# Shaping a minibinder against a bacterial UspA domain

Our target is a bacterial protein containing a UspA domain, the fold of the universal stress proteins. The site spans helices and loops, mixing exposed aromatic and aliphatic side chains with acidic ones.

Here is the target sequence: MFKKILIANDGSTSAKNALKVAIDLAKKYNAELHSISVEEGLPHYAATIGEVEEFKHEANNYFRKVNEEAIEMAKKEEVELHVKVLPGHEVETIVNYTREGKFDLLVIGFMGHSKIFGRVWGSSSYNITKLAPCTVIVVK

And here is our starting binder, with three helices and 66 residues: SSAEALLQFLKALRNPLQGNIVSLEDIAELKRWLERRERRYEDDPEIQEEIRRIMRILERQERAQQ

Predicted structure:
């Protein structure tokens, strides 16, 4: 049914749960498995703060470590994972990458209740589900 | 580490945010950016506390401008 699967991986716990499901689906369908991580720019106000360069350096290392872990998780299940990190806005970049890569399944984590922001459904996961050009699985 | 760098950056944001008027557009952008970090670091209590502190500052400014 599915031949080319994309998992959105921002390194969160919900993304790790989604990755486990995506790996299992790739095994079952003998599908290609890819992940996308998005490096967002700093918000305008935050870019004016003097500690920006050290933060940017460590932010660049964040997804390297996320992807190393993801590749190891997939390898334990004998699944090859193709990783990609792209700059841009999270929702727009994921939707465009899904379309351009002709993925037939997008797997995302459920970004659930936020105690700080009071949301039951995270704004990114809602918009990705609405705008994606293919079947979306939201993993709780 | 990326968590330590984020924590120091969040701490560096507090004083400028308290001492300056921040536009409603910048507040909204900051809130979205912070929400994504809340998700990424949900298991880091120090980062969660700093995001919470910044959110309180942003909400006060938002109310004052409405």
């Amino acid at each position: 049914m599915f031949k080319k699967i994309l998992i959105a991986n921002d390194g969160s716990t919900s993304a790790k749960n989604a990755l486990k499901v995506a790996i299992d689906l790739a095994k079952k369908y003998n599908a290609e498995l890819h992940s996308i991580s998005v490096e967002e720019g700093l918000p305008h106000y935050a870019a004016t703060i003097g500690e920006v360069e050290e933060f940017k350096h460590e932010a660049n290392n964040y997804f390297r470590k996320v992807n190393e872990e993801a590749i190891e998780m997939a390898k334990k299940e004998e699944v090859e994972l193709h990783v990609k990190v792209l700059p841009g806005h999270e929702v727009e970049t994921i939707v465009n990458y899904t379309r351009e890569g002709k993925f037939d399944l997008l797997v995302i984590g459920f970004m659930g209740h936020s105690k700080i922001f009071g949301r039951v459904w995270g704004s990114s996961s809602y918009n990705i589900t609405k705008l994606a050009p293919c079947t979306v699985i939201v993993v709780k | 580490s990326s968590a330590e760098a984020l924590l120091q950056f969040l701490k560096a944001l507090r004083n400028p945010l308290q001492g300056n008027i921040v536009s409603l557009e910048d507040i909204a952008e900051l809130k979205r950016w912070l929400e994504r970090r809340e998700r990424r670091y949900e298991d880091d209590p120090e980062i969660q506390e700093e995001i919470r502190r910044i959110m309180r500052i942003l909400e006060r400014q938002e109310r004052a401008q409405q």

Every structure we discuss is computed, so every effect on binding is a prediction rather than a measurement.

At the outset, binder helix 1 lies along target Tyr45, Ile49, Phe55 and Tyr62. Helix 2 runs past target Pro43 and presents arginines to target Asp10, Glu40 and Glu90. Helices 2 and 3 both meet the target loop carrying Ile116 and Phe117. Each design is made from the best so far, which we call the parent, and is compared with it.

## Along helix 2

We begin with E29M+E35H+E38I, which scores far below the parent. In the parent, binder Glu29 hydrogen-bonds to the backbone of target His44, Glu35 forms a salt bridge with target Arg119, and Glu38 hydrogen-bonds to target Ser114 and the backbone of target Ile116. Losing these polar links may explain the result, but the variant cannot be placed reliably on the target, so its contacts are unknown. We keep the starting design.

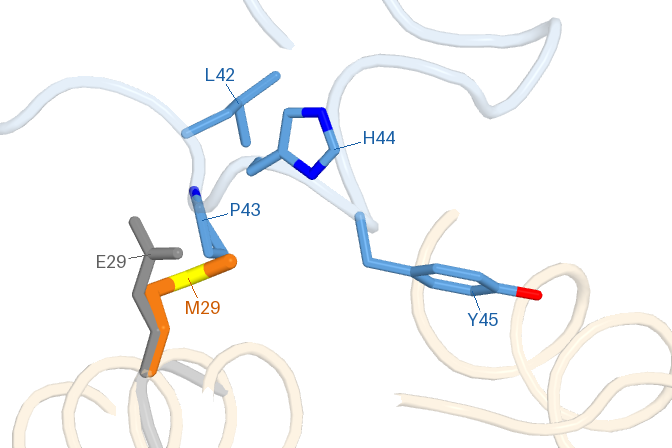
E29M is shown with the variant laid onto the parent's pose, the old side chain in gray, the new one in orange, and target Leu42, Pro43, His44 and Tyr45 in blue. Dashes in these pictures mark polar contacts in a single prediction; some don't hold up in repeat predictions, and the text doesn't count them.

## Helix 1 and the binder's loops

With Q8K+P16Q+E42D, predicted affinity rises sharply. Binder Gln8 has no lasting partner, whereas Lys8 forms a salt bridge with target Glu54. Gln16 keeps proline's packing against target Tyr45 and Ile49, and hydrogen-bonds to target Thr48 as well as Tyr45. In the loop after helix 2, Asp42 keeps the hydrogen bond to target Thr13 and also rests against it.

The new charge pair could help, as could removing a proline from a helix, but we cannot separate the substitutions. All three pass into the new parent.

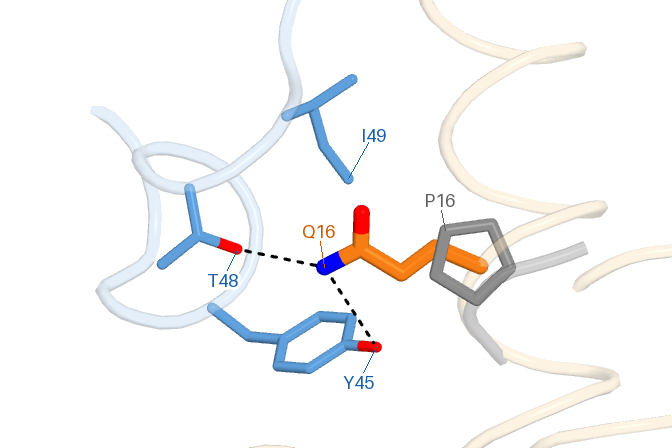
P16Q is shown beside target Tyr45, Thr48 and Ile49.

V22F, in the loop between helices 1 and 2, is predicted to be damaging. Either side chain touches target Tyr45, but with phenylalanine present, binder Leu17 loses that tyrosine and Leu30 loses target Pro43. Although contacts appear elsewhere, the larger ring may displace its neighbors. Val22 stays.

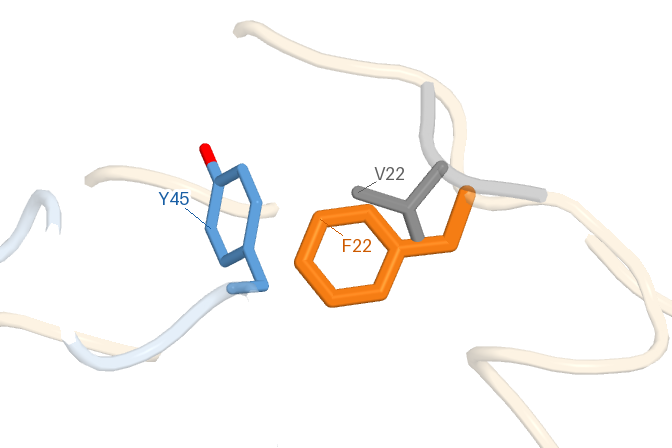
V22F is shown with target Tyr45.

## Around target Tyr62

R40M, at the end of helix 2, scores above the parent. Binder Arg40 lies against target Asp10, Tyr62 and Phe63 and hydrogen-bonds to the backbone of target Val38. Met40 still meets target Asp10 and Tyr62, and its backbone hydrogen-bonds to that tyrosine. Meanwhile, binder Arg36 takes over the bond to target Val38. A flexible, uncharged side chain may fit better beside these aromatics and the binder's other arginines. We carry Met40 forward.

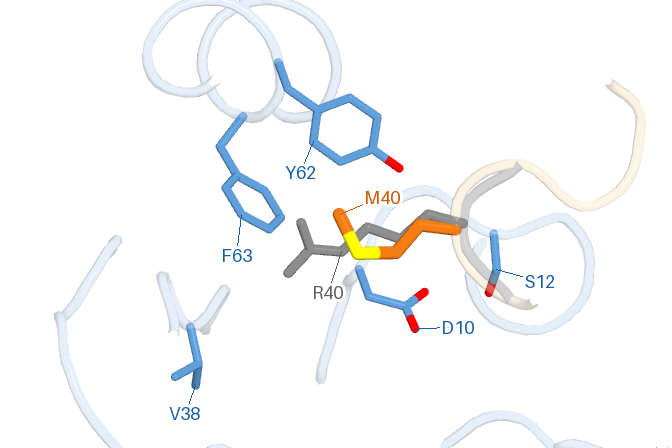
R40M is shown among target Asp10, Ser12, Val38, Tyr62 and Phe63.

S2A is predicted to be tolerated, scoring about level with the parent. At the start of helix 1, alanine leans on target Tyr62 just as serine does, suggesting that the hydroxyl adds little. The parent remains unchanged.

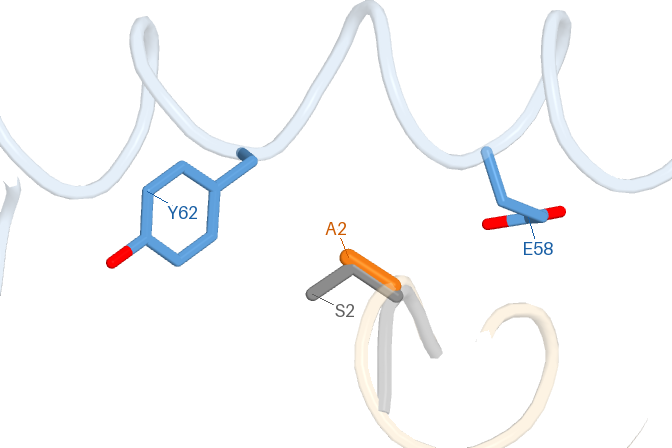
S2A is shown next to target Glu58 and Tyr62.

The design S2A+R36Q+E46A is predicted to bind more weakly. On helix 2, Gln36 keeps the hydrogen bond to target Val38 and still touches target Glu40, but it lacks arginine's salt bridges to target Glu40 and Glu90. Binder position 46, on helix 3, has no stable contact either way, and S2A alone is tolerated. That makes the lost positive charge the likeliest cause, though it is not isolated here. We set this design aside.

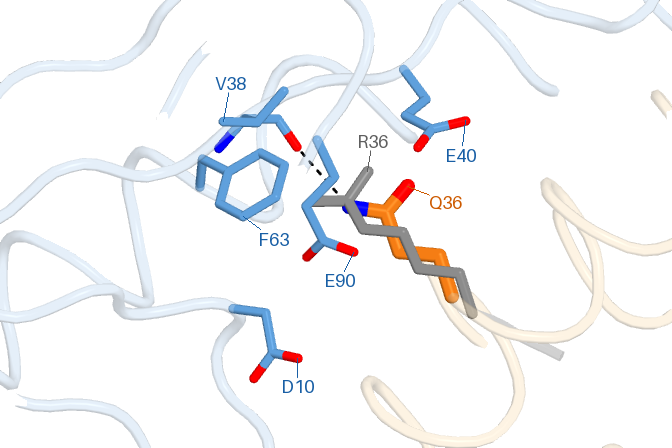
R36Q is shown with target Asp10, Val38, Glu40, Phe63 and Glu90.

## Target Tyr45 and the end of helix 2

For Q16E+Y41N+D42L, predicted affinity falls steeply. The model finds no dependable placement, so we can reason only from the parent. There, binder Gln16 hydrogen-bonds to target Tyr45 and Thr48, while in the loop Tyr41 lies against target Tyr62 and Asp42 hydrogen-bonds to target Thr13. The substitutions add a negative charge near an acidic surface, remove an aromatic ring and make a polar contact nonpolar. Any of these could matter, and none is kept.

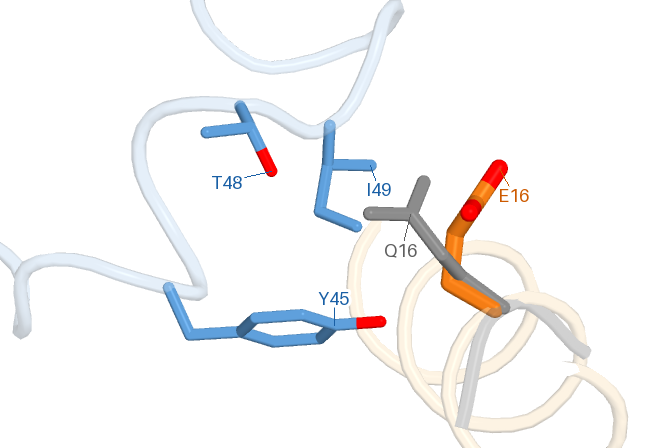
Q16E is shown near target Tyr45, Thr48 and Ile49, with the variant laid onto the parent's pose.

S2A+Q16S+R37V is predicted to bind much more tightly. Binder Ala2 now touches target Ala59 as well as Tyr62. Ser16 keeps a hydrogen bond and packing with target Tyr45 but gives up target Thr48 and Ile49. Position 37, on helix 2, has no persistent contact as either arginine or valine.

These contacts do not explain so large a gain. Since S2A alone makes little difference, we might suspect the other substitutions or the combination. This design becomes the parent.

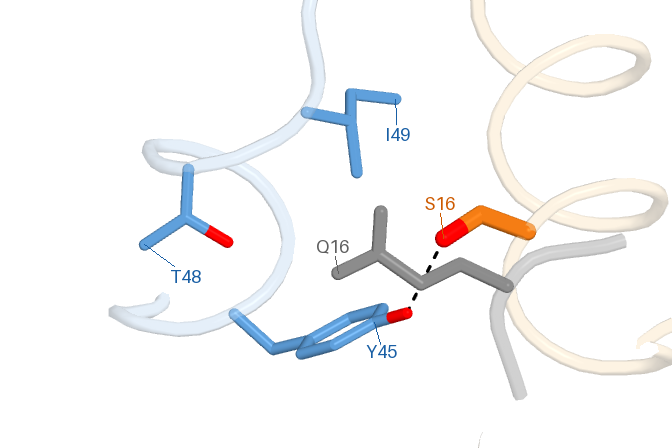
Q16S is shown beside target Tyr45, Thr48 and Ile49.

L30Y+M40S+D42T is predicted to be severely damaging, and its bound arrangement is uncertain. In the parent, Leu30 on helix 2 nestles against target Pro43 and Tyr45, Met40 meets target Asp10 and Tyr62, and Asp42 hydrogen-bonds to both the side chain and backbone of target Thr13. Tyrosine may be too bulky, serine too short, or threonine a poor stand-in for a carboxylate. The parent stands.

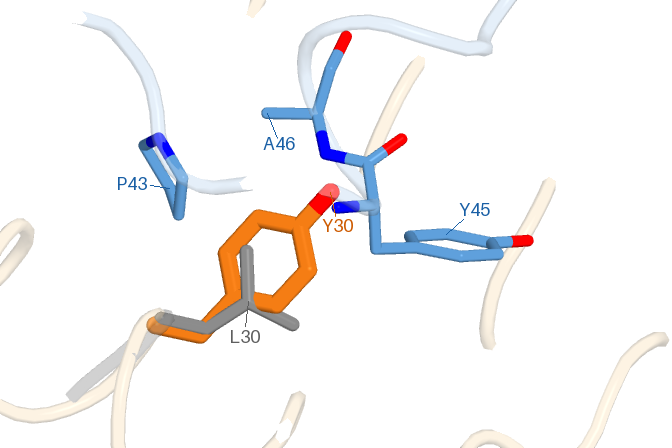
L30Y is shown with target Pro43, Tyr45 and Ala46, with the variant laid onto the parent's pose.

## The acidic patch and the target's Ile116 loop

V22I+R36L+I51F scores far below the parent. Binder Ile22 preserves the contact with target Tyr45. Leu36 still touches target Glu40, but cannot make arginine's hydrogen bond to target Val38 or its salt bridge to target Glu90. On helix 3, Phe51 loses isoleucine's contact with target Ile116, and binder Met55 loses that partner too. Both polar pairing and nonpolar fit seem to suffer, so we cannot blame position 36 alone. We keep the parent.

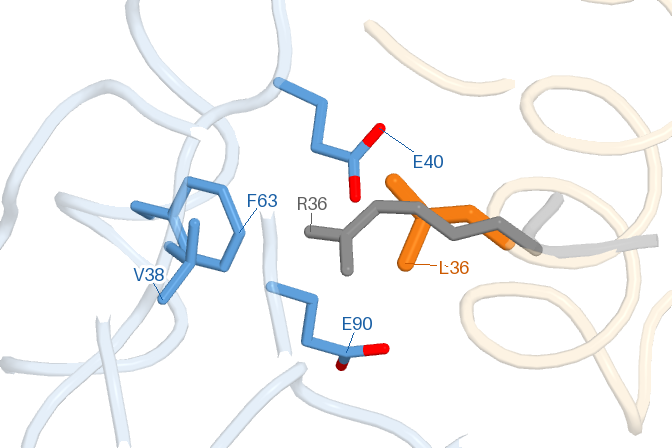
R36L is shown among target Val38, Glu40, Phe63 and Glu90.

With A5W+E38H+M40H, predicted affinity falls a long way. On helix 1, Trp5 contacts target Glu54 and Glu58, where alanine contacts target Glu58 and Ala59. Binder Lys8 loses its salt bridge to target Glu54, perhaps crowded out by the indole, and Phe9 loses target Leu42.

His38 retains the hydrogen bond to target Ser114 and contact with target Phe117, but lets go of target Ile116. His40 keeps methionine's partners and adds a backbone hydrogen bond to target Tyr62. Evidently a design can preserve many contacts and still fare poorly, and this one goes no further.

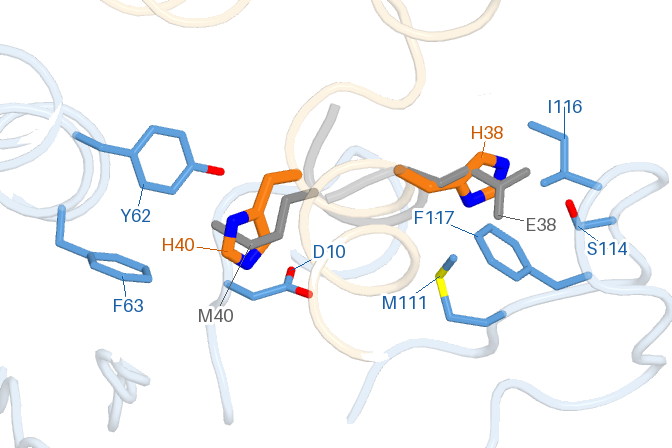
E38H and M40H are shown with target Asp10, Tyr62, Phe63, Met111, Ser114, Ile116 and Phe117.

## The nonpolar surface from target Leu42 to Phe55

L30F is predicted to bind more weakly. Phenylalanine meets target Pro43 and Tyr45, as leucine does, but binder Ser16 and Asp26 stop packing against that tyrosine, and Phe9 loses target Leu42. Binder Glu29 gains contact with target His44, apparently without compensating. As at position 22, a ring seems to disturb the cluster around target Tyr45. Leu30 stays.

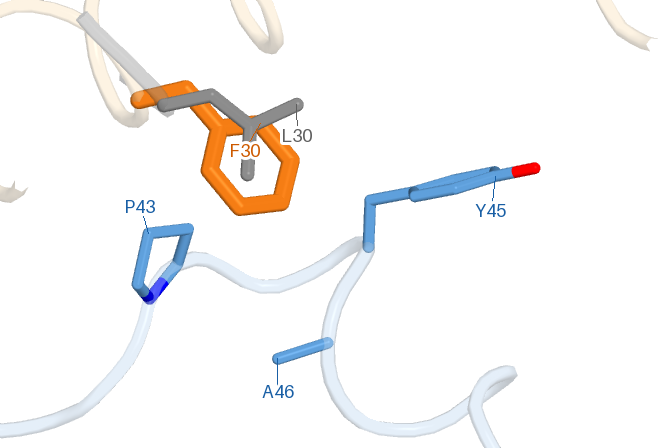
L30F is shown against target Pro43, Tyr45 and Ala46.

F9L+E38A+M55F scores below the parent. On helix 1, Phe9 reaches target Leu42, Ala46, Ile49, Glu51, Val52 and Phe55, while the smaller leucine retains only target Ile49, Glu51 and Phe55. Ala38 still touches target Phe117 but loses target Ile116 and the hydrogen bond to target Ser114. The binder's own new Phe55 keeps methionine's contacts with target Ile116 and Phe117. The losses at positions 9 and 38 are plausible causes, and we retain the parent.

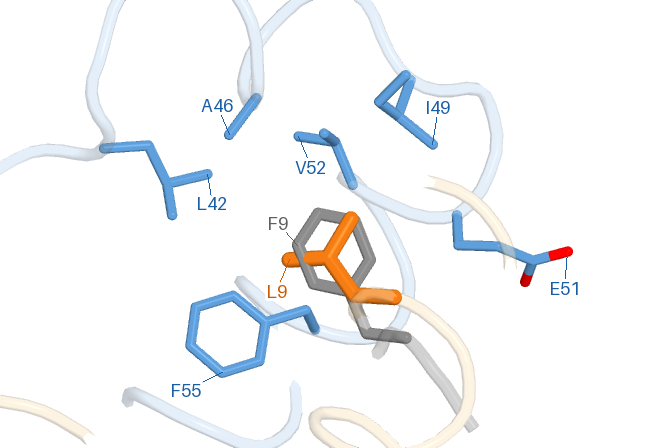
F9L is shown among target Leu42, Ala46, Ile49, Glu51, Val52 and Phe55.

## Across helices 1 and 2

The reversion M40R is predicted to be damaging. Binder Arg40 regains target Phe63 and the hydrogen bond to target Val38, while Arg36 loses both that bond and its salt bridge to target Glu90. We have now seen this exchange in both directions, and it suggests that the two arginines compete for the same backbone site. Met40, which we keep, may help by leaving that site to Arg36.

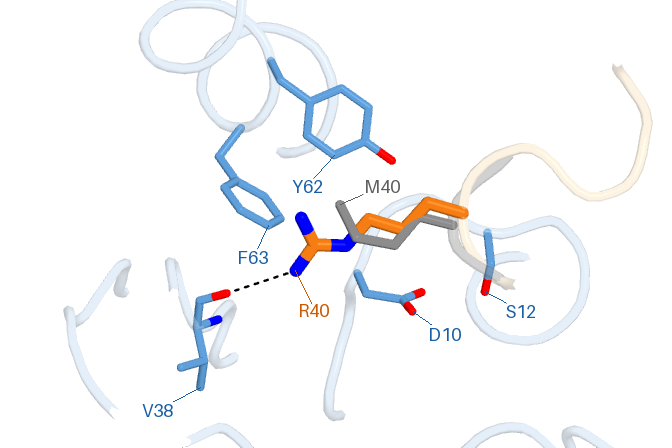
M40R is shown with target Asp10, Ser12, Val38, Tyr62 and Phe63.

Predicted affinity falls with E4K+F9L+Y41F. Binder position 4, on helix 1, has no regular partner with either charge, and Phe41 preserves tyrosine's contact with target Tyr62. Leu9 touches target Leu42, Ile49 and Phe55 but misses target Ala46, Glu51 and Val52. Both Leu9 designs thus lose packing and score below the parent, which points toward the aromatic ring, although F9L is never tested alone. The parent is unchanged.

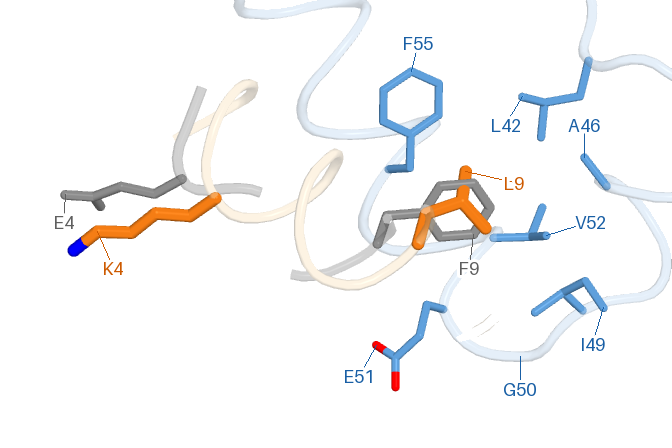
F9L and E4K are shown with target Leu42, Ala46, Ile49, Gly50, Glu51, Val52 and Phe55.

E29G is predicted to be tolerated, with essentially no change. Glycine loses Glu29's hydrogen bond to the backbone of target His44 and only grazes target Pro43, which binder Leu30 no longer contacts. Binder Asp26 gains a hydrogen bond to target His44, possibly making up the difference. With no clear gain, Glu29 stays.

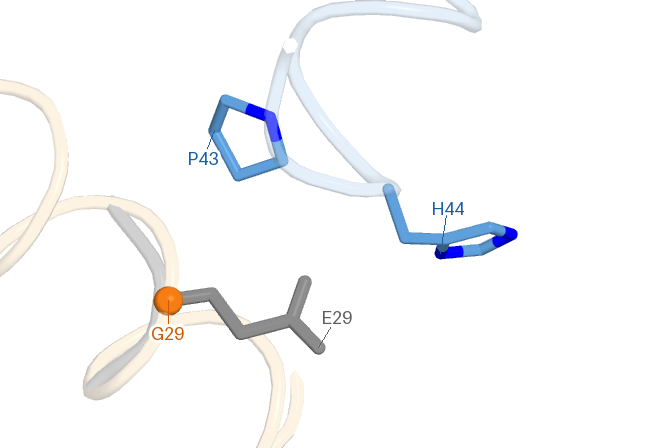
E29G is shown beside target Pro43 and His44.

## What this target wants

The best design overall is the one produced by S2A+Q16S+R37V. Relative to the start it carries S2A+Q8K+P16S+R37V+R40M+E42D, and it is predicted to bind far more tightly, with a confidently modeled interface.

Its sequence is: SAAEALLKFLKALRNSLQGNIVSLEDIAELKRWLERVERMYDDDPEIQEEIRRIMRILERQERAQQ

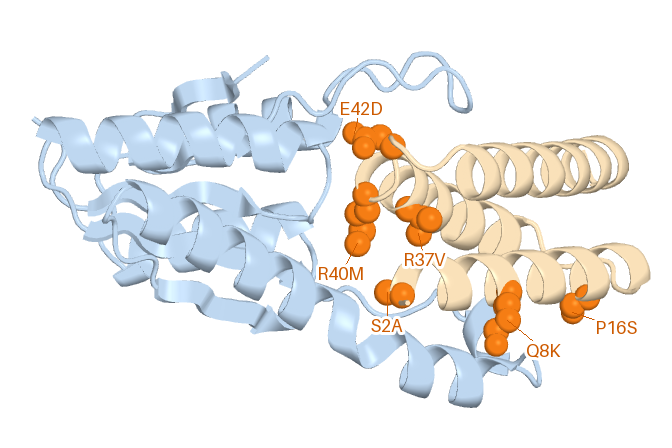
The whole final complex is shown with the target in pale blue, the binder in pale orange and the side chains that differ from the start as orange spheres.

On helix 1, the predictions favor an aromatic Phe9 spanning the nonpolar surface around target Ile49 and Phe55. They also favor combinations that include a positive Lys8 opposite target Glu54 and a small, polar Ser16 against target Tyr45. Around that tyrosine, aliphatic binder residues Val22 and Leu30 each score above phenylalanine.

On helix 2, the predictions favor a positive Arg36 reaching target Val38 and Glu90, with a neutral Met40 beside it. The best model also has binder Arg39 paired with target Asp10 and Glu90, Glu38 hydrogen-bonded to target Ser114, Tyr41 against target Tyr62, and Asp42 bonded to target Thr13, while the nonpolar Ile51 and Met55 cover target Ile116. Their separate contributions remain untested.

Binder positions 2 and 29 appear to accept smaller side chains. What the predictions discourage is adding bulky rings around target Tyr45, putting a competing arginine at binder position 40, and combining substitutions that shrink Phe9 or strip the charged side chains from binder positions 36, 38 and 42.